The target is an EthD family reductase from bacteria.

Target sequence: MYKVIFMLKFRKDITPDYARKEWLGSHGALALTIPGLRRYVQNHWMAPAEGHEQVYDGSLELFFDSEEAFKTSFASPEGTAMLKDDLRLFDRSMTPAYVGGVVEEHVMLEGNIHAGTKEVYV

Starting nanobody, numbered sequentially: EVQLVESGGGLVQPGGSLRLSCAASGGTSSDYLMGWFRQAPGKEREFVAAILLSIGGPAYADSVKGRFTISADNSKNTAYLQMNSLKPEDTAVYYCAKRTRDGNDDWGQGTLVTVSS

This is the structural model for those sequences.
Amino acid sequence: MYKVIFMLKFRKDITPDYARKEWLGSHGALALTIPGLRRYVQNHWMAPAEGHEQVYDGSLELFFDSEEAFKTSFASPEGTAMLKDDLRLFDRSMTPAYVGGVVEEHVMLEGNIHAGTKEVYV
Amino acid sequence: EVQLVESGGGLVQPGGSLRLSCAASGGTSSDYLMGWFRQAPGKEREFVAAILLSIGGPAYADSVKGRFTISADNSKNTAYLQMNSLKPEDTAVYYCAKRTRDGNDDWGQGTLVTVSS
């Protein structure tokens, strides 16, 4: 299993509410059509605590069988369409901030995992 | 097991309209995404349109934006594809597909759409 993490910044000329709605809705539906995608998680970040700066507005986790499956998926017509749709919602100078494949994932406490704060960005 | 049955295909002249329907028998609360794909002779299957069942937010391939409209009626377990301003390049077998949150896909048998004078 190959996990890819991106960090996402919304365009400044659209409202965050519009961006979140479109990301979850039309963009999410489009992203779910890319070949080889095994799992897809959108992390919609809360406003930062007072005194902290937030550079990105969210993160995205995608899961494939391999790095080759990921590259093939993103090069597909559906992947190209998904990446083109990024222009509607995301600041292209910062997004996607590709992190690459996960080196190791350590679950240090299983805990009570409901809606989700399953965070990890690199 | 979910069965998907497409209907509404046929022969139509360029500029005409057709409405495809996809009726799902059986289903679960984990049903999540419905969509339409198409395959022309000698070509790879390509994405046409998809919609999230609980959230909304339709998505379209660039080649059909503005001409096709996807919708769903969850009370009837049915998805629709309204196809307007049809072109010869839209000629294909159209497949309905449904995906659960667990990533299980179900496909229909396809319905032929022919756009020709």

All structures and outcomes here were computed rather than measured, with each effect inferred by comparing predicted interfaces.

## Variant 1

Benchmarked against the starting baseline, the variant with isoleucine in place of Leu33, phenylalanine in place of Leu52 and histidine in place of Arg99 ranked far lower for predicted binding. Both leucines had rested against target Ala29, and Arg99 in CDR3 had hydrogen-bonded to the backbone of target Leu32. No reliable pose emerged, so the damage could not be assigned to one change.

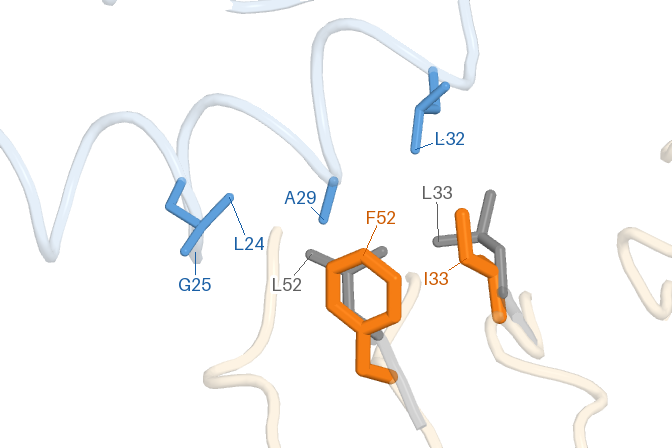
Phe52 and Ile33 overlaid on the earlier pose near target Gly25, Ala29 and Leu32, with old side chains gray, new ones orange and target residues blue. In every panel, a dashed line is a polar contact in that particular model; the text goes by what most predictions agree on, which may be fewer bonds.

## Variant 2

Consider alanine in place of Leu33 with tryptophan in place of Leu53, which greatly worsened predicted binding. Leu53 had made no consistent contact. Alanine may have been too short to preserve the packing against target Ala29, but the variant's placement was too uncertain to tell.

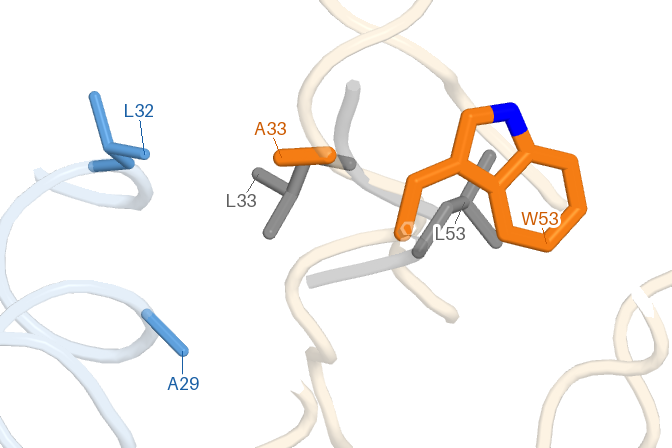
The changes to Ala33 and Trp53, with target Ala29 and Leu32.

## Variant 3

Carrying isoleucine in place of Leu52 and alanine in place of Pro58, the binder formed a stronger predicted interaction than the baseline. In CDR2, residue 52 kept its contact with target Ala29 and traded Gly25 for Leu32, while residue 58 lost a backbone hydrogen bond to target Ser26. Better hydrophobic packing may have outweighed that loss, though neither change was tested alone. Both entered the baseline.

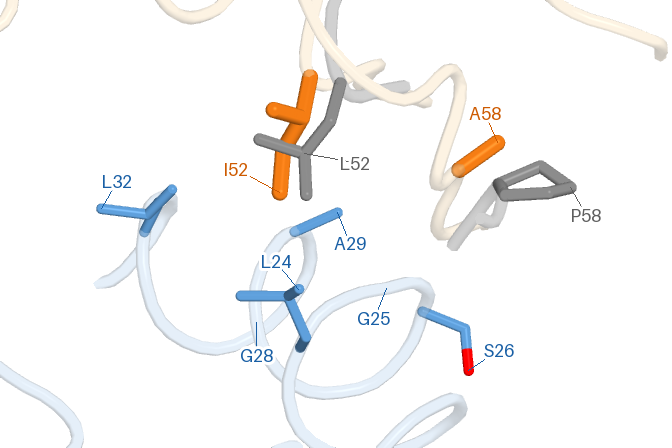
The changes to Ile52 and Ala58, with target Gly25, Ser26, Ala29 and Leu32.

## Variant 4

With leucine in place of Ala50, phenylalanine in place of Ala59 and isoleucine in place of Arg99, predicted affinity fell sharply. Ala59 had sat against target Ala29 and Leu30, and Ala50 had grazed Ala29 and Thr33. Larger residues could have crowded this helix, and isoleucine's side chain cannot hydrogen-bond, but there was no dependable pose to check either idea.

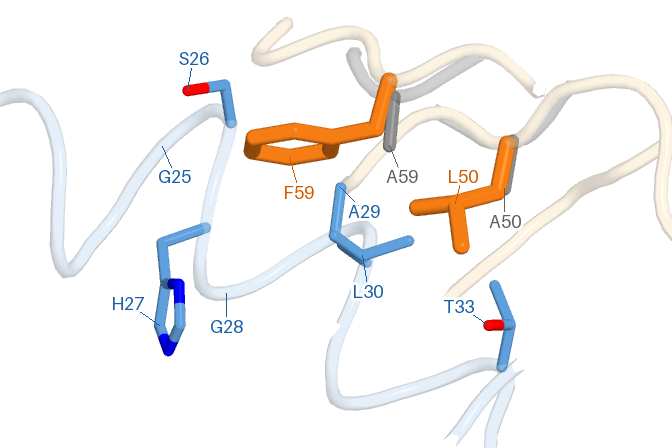
Phe59 and Leu50 overlaid on the earlier pose near target Ala29, Leu30 and Thr33.

## Variant 5

With arginine in place of Ser30, the modelled interface became neither clearly stronger nor weaker. Neither residue made lasting contact with the target from this CDR1 position, and the baseline kept serine.

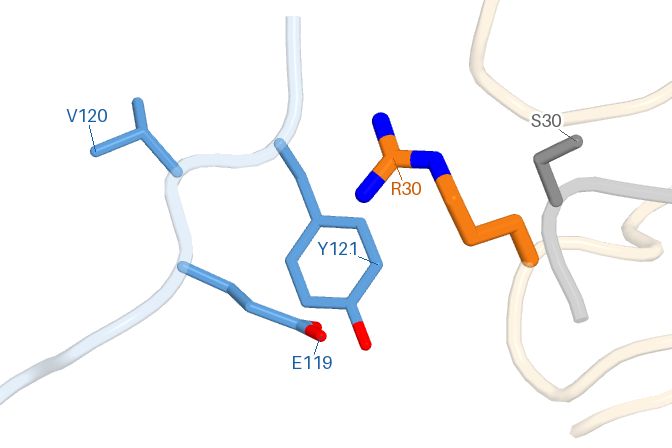
Arginine in place of Ser30, with target Glu119, Val120 and Tyr121.

## Variant 6

Arginine in place of Ala58, glutamine in place of Arg99 and leucine in place of Gly103 made predicted binding much weaker. Ala58 had lain close to target Ser26 and Ala29, where arginine might not fit, and replacing Arg99 put its bond to target Leu32 at risk. The complex was too uncertain to separate these possibilities.

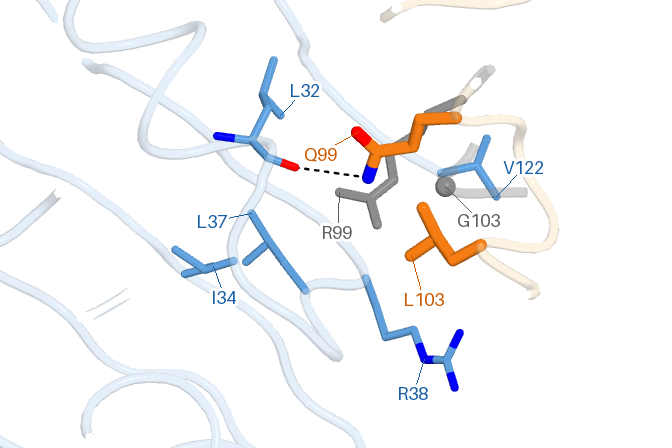
The changes to Gln99 and Leu103, with target Leu32, Ile34, Leu37 and Arg38.

## Variant 7

Against the baseline, the variant with leucine in place of Tyr32, phenylalanine in place of Leu33 and aspartate in place of Gly57 ranked far lower for predicted binding. Both CDR1 residues had leaned on the target's Leu32, while Gly57 had skimmed target Gly25, Ser26 and Ala29. Disturbed packing or a charge pressed against the helix were plausible causes, though no trustworthy pose resulted.

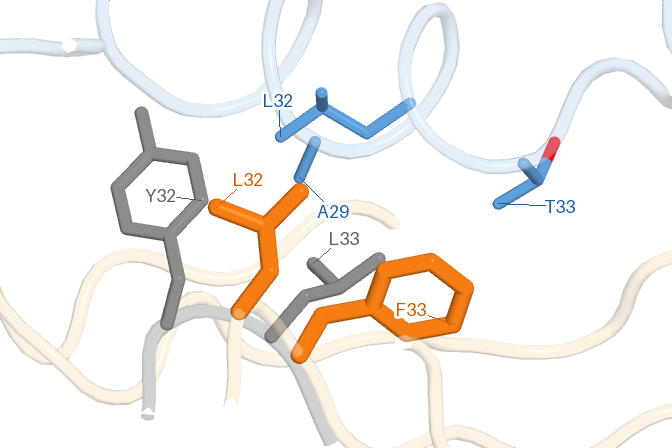
The binder's new Phe33 and Leu32, with target Ala29, Leu32 and Thr33.

## Variant 8

Consider tyrosine in place of Asp105, which improved predicted binding. Aspartate had no regular partner, whereas tyrosine hydrogen-bonded to the backbone of target Thr33. Elsewhere, Ile52 gained packing against target Gly28, and Arg99 added bonds to the backbone of target Ile34 and Leu37. The longer side chain seemingly helped seat CDR3 where the target helix gives way to a loop. Tyr105 joined the baseline.

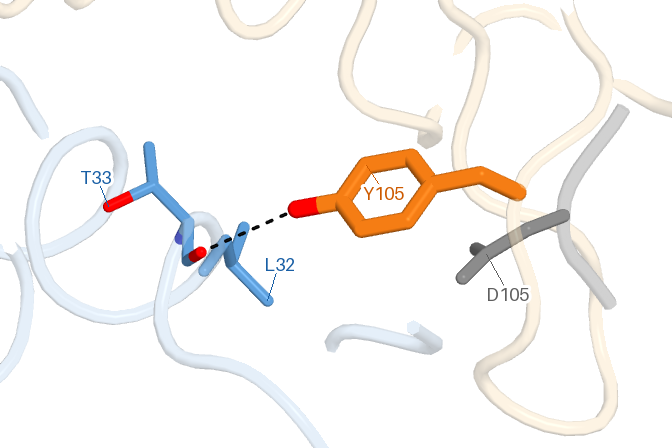
Tyrosine in place of Asp105, with target Leu32 and Thr33.

## Variant 9

Carrying asparagine in place of Arg99, the binder formed a far weaker predicted interaction than the baseline. Asparagine kept the bond to the backbone of target Leu32 but lost those to Ile34 and Leu37. This isolated change suggested that the site needed arginine's reach and its several hydrogen-bond donors, which can serve multiple carbonyls at once.

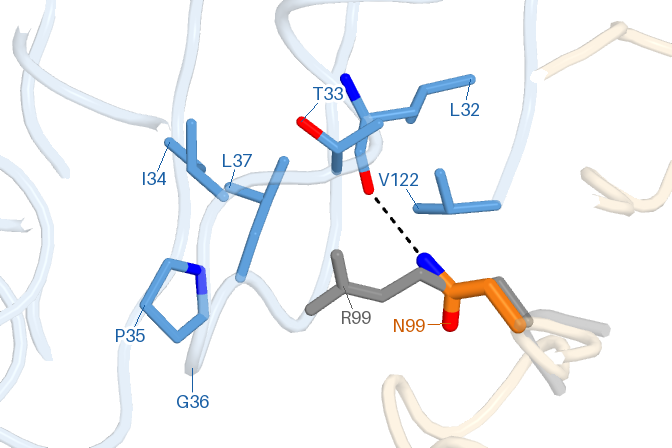
Asparagine in place of Arg99, with target Leu32, Ile34 and Leu37.

## Variant 10

With tyrosine in place of Arg101 and asparagine in place of Asp102, predicted affinity roughly held. Both positions still brushed target Arg38, and residue 101 lost only faint contacts with target Tyr121 and Val122. Their charges appeared to matter little on balance, and the baseline stood.

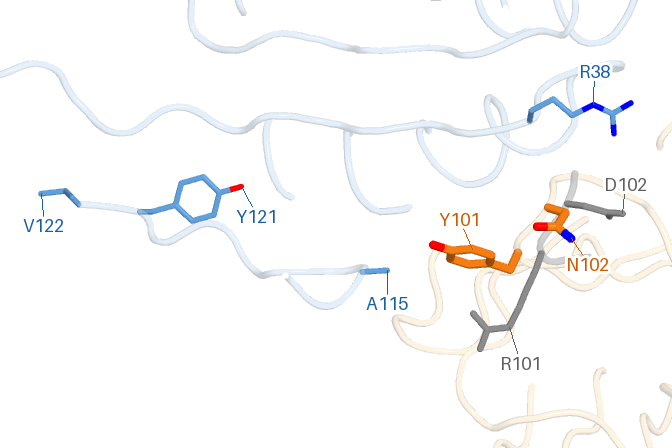
The changes to Tyr101 and Asn102, with target Arg38, Tyr121 and Val122.

## Variant 11

With arginine in place of Ser30, now alongside Tyr105, the modelled interface stayed about as strong. The position again found no steady partner, and the change was not kept.

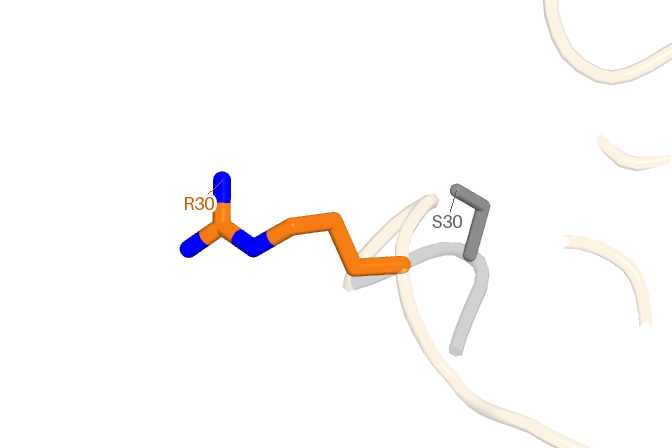
Arginine in place of Ser30, with no target residue near enough to draw.

## Variant 12

Aspartate in place of Asn104 made little difference to predicted binding. A hydrogen bond to target Arg38 became a salt bridge, but the cost of stripping water from the new charge may have offset the added attraction. Asn104 stayed.

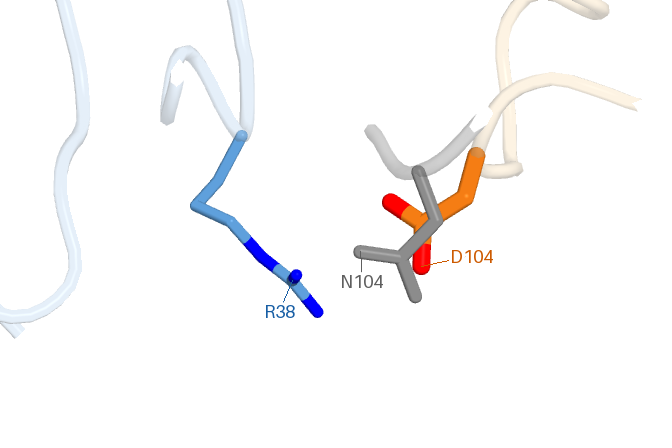
Aspartate in place of Asn104, with target Arg38.

## Variant 13

Benchmarked against the baseline, the variant with serine in place of Thr100 ranked about equally for predicted binding. Neither residue consistently touched the target, so the lost methyl group probably had little role there. Threonine was retained.

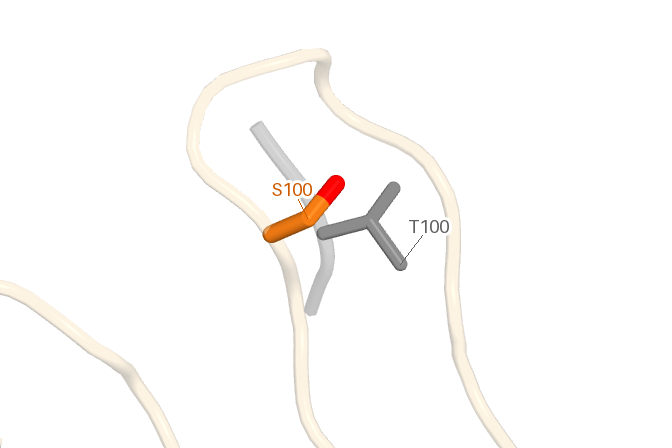
Serine in place of Thr100, with no target residue close enough to show.

## Variant 14

Consider aspartate in place of Gly57, tryptophan in place of Arg101 and aspartate in place of Asn104, which together greatly worsened predicted binding. No credible pose was found. Since Asp104 alone had been tolerated, suspicion fell on the new charge beside the target helix or the bulky ring where Arg101 had grazed target Arg38 and Tyr121.

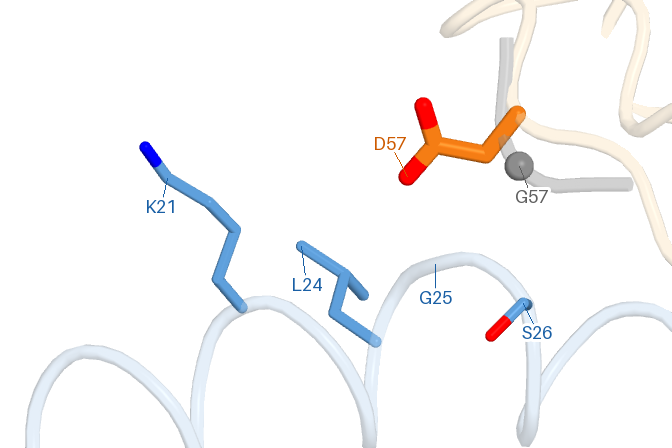
Aspartate in place of Gly57, with target Lys21, Leu24, Gly25 and Ser26.

## Variant 15

Carrying isoleucine in place of Thr100 and leucine in place of Gly103, the binder formed a weaker predicted interaction than the baseline. Residue 100 remained without a partner, while residue 103 lost a light touch on target Leu37 and still only grazed Arg38. These small shifts did not explain the decline.

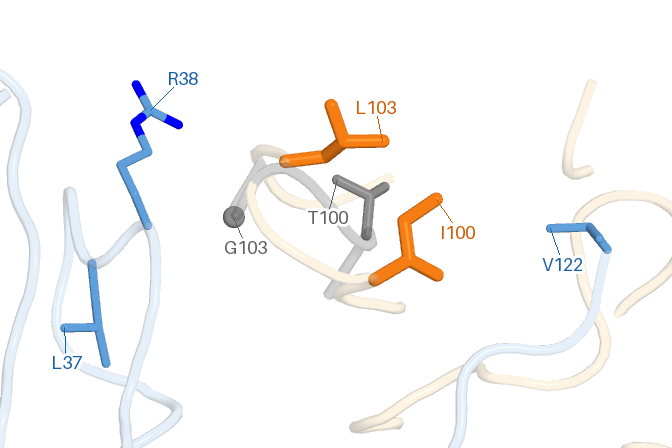
The changes to Leu103 and Ile100, with target Leu37, Arg38 and Val122.

## Variant 16

As a result of tyrosine in place of Ile52 and isoleucine in place of Gly57, predicted affinity dropped steeply. Ile52 had fitted against target Gly28, Ala29 and Leu32, with Gly57 close to the same helix. There may have been no room for extra bulk, although the variant could not be placed reliably.

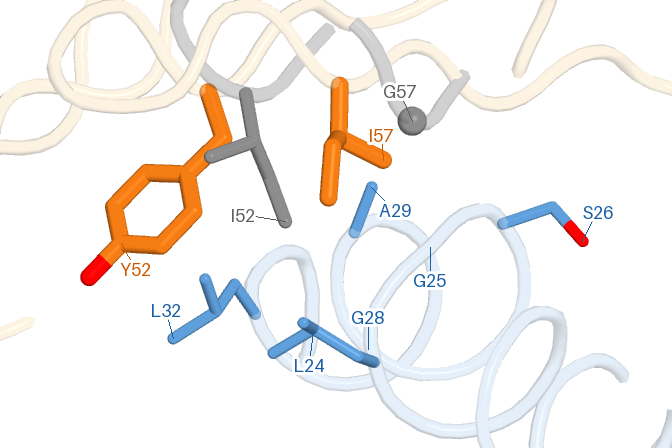
The changes to Tyr52 and Ile57, with target Gly25, Gly28, Ala29 and Leu32.

## Variant 17

With isoleucine in place of Leu33 and proline in place of Gly103, the modelled interface became weaker. Residue 33 still met target Ala29 and Leu32, and proline even gained packing against target Gly36 and Arg38. The contacts did not account for the loss; proline's rigid backbone or isoleucine's branching might have introduced strain.

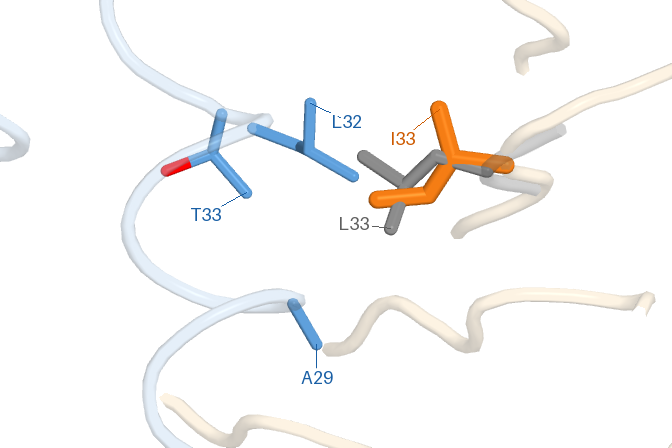
Isoleucine in place of Leu33, with target Ala29, Leu32 and Thr33.

## Variant 18

Arginine in place of Ser30, valine in place of Tyr32 and alanine in place of Gly103 made predicted binding stronger. Tyr32 had by now only brushed target Val122, whereas valine settled against Tyr121. Alanine turned a glancing contact with target Arg38 into packing. Arg30 still lacked a partner and had been neutral alone, so the gain probably came from one or both of the others. All three were kept.

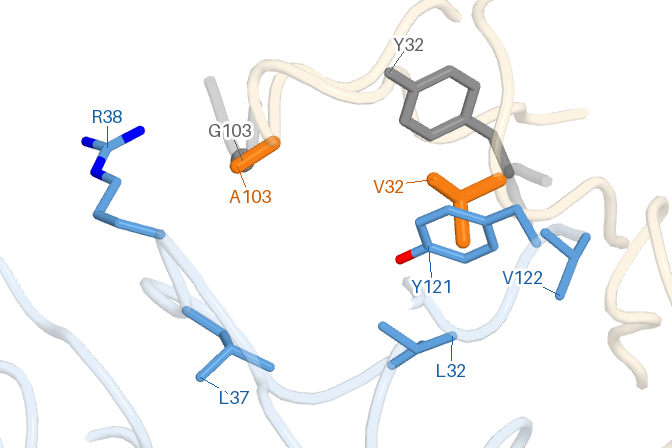
The changes to Ala103 and Val32, with target Leu37, Arg38, Tyr121 and Val122.

## What the predictions favored

Variant 18 was the best design, carrying Arg30, Val32, Ile52, Ala58, Ala103 and Tyr105. It ranked far above the start for predicted binding, with moderate confidence in its modelled interface.

Final sequence: EVQLVESGGGLVQPGGSLRLSCAASGGTSRDVLMGWFRQAPGKEREFVAAIILSIGGAAYADSVKGRFTISADNSKNTAYLQMNSLKPEDTAVYYCAKRTRDANYDWGQGTLVTVSS

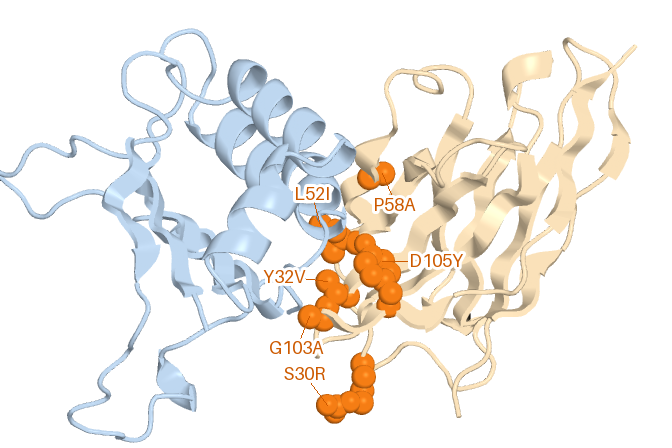
The final complex, with the target pale blue, the binder pale orange and the changed side chains as orange spheres.

The predictions favored aliphatic side chains along the target helix from Leu24 to Thr33, supplied by binder Leu33, Ile52, Ile55 and Ala59. In the framework, Phe47 lay against target Thr33 and Glu78, and Asp62 paired with target Lys84, though neither was varied. The clearest preferences were for Arg99 and Tyr105, both long enough to hydrogen-bond to the target backbone around the end of the helix. Compact Val32 and Ala103, introduced together, added packing against target Tyr121 and Arg38.

The main thing to avoid was replacing Arg99, since every variant that did so fared far worse in the predictions. Added bulk or charge at binder positions 50, 52 and 57 to 59, replacements for Leu33, and leucine or proline at 103 also looked unfavorable, although that evidence came only from combined changes.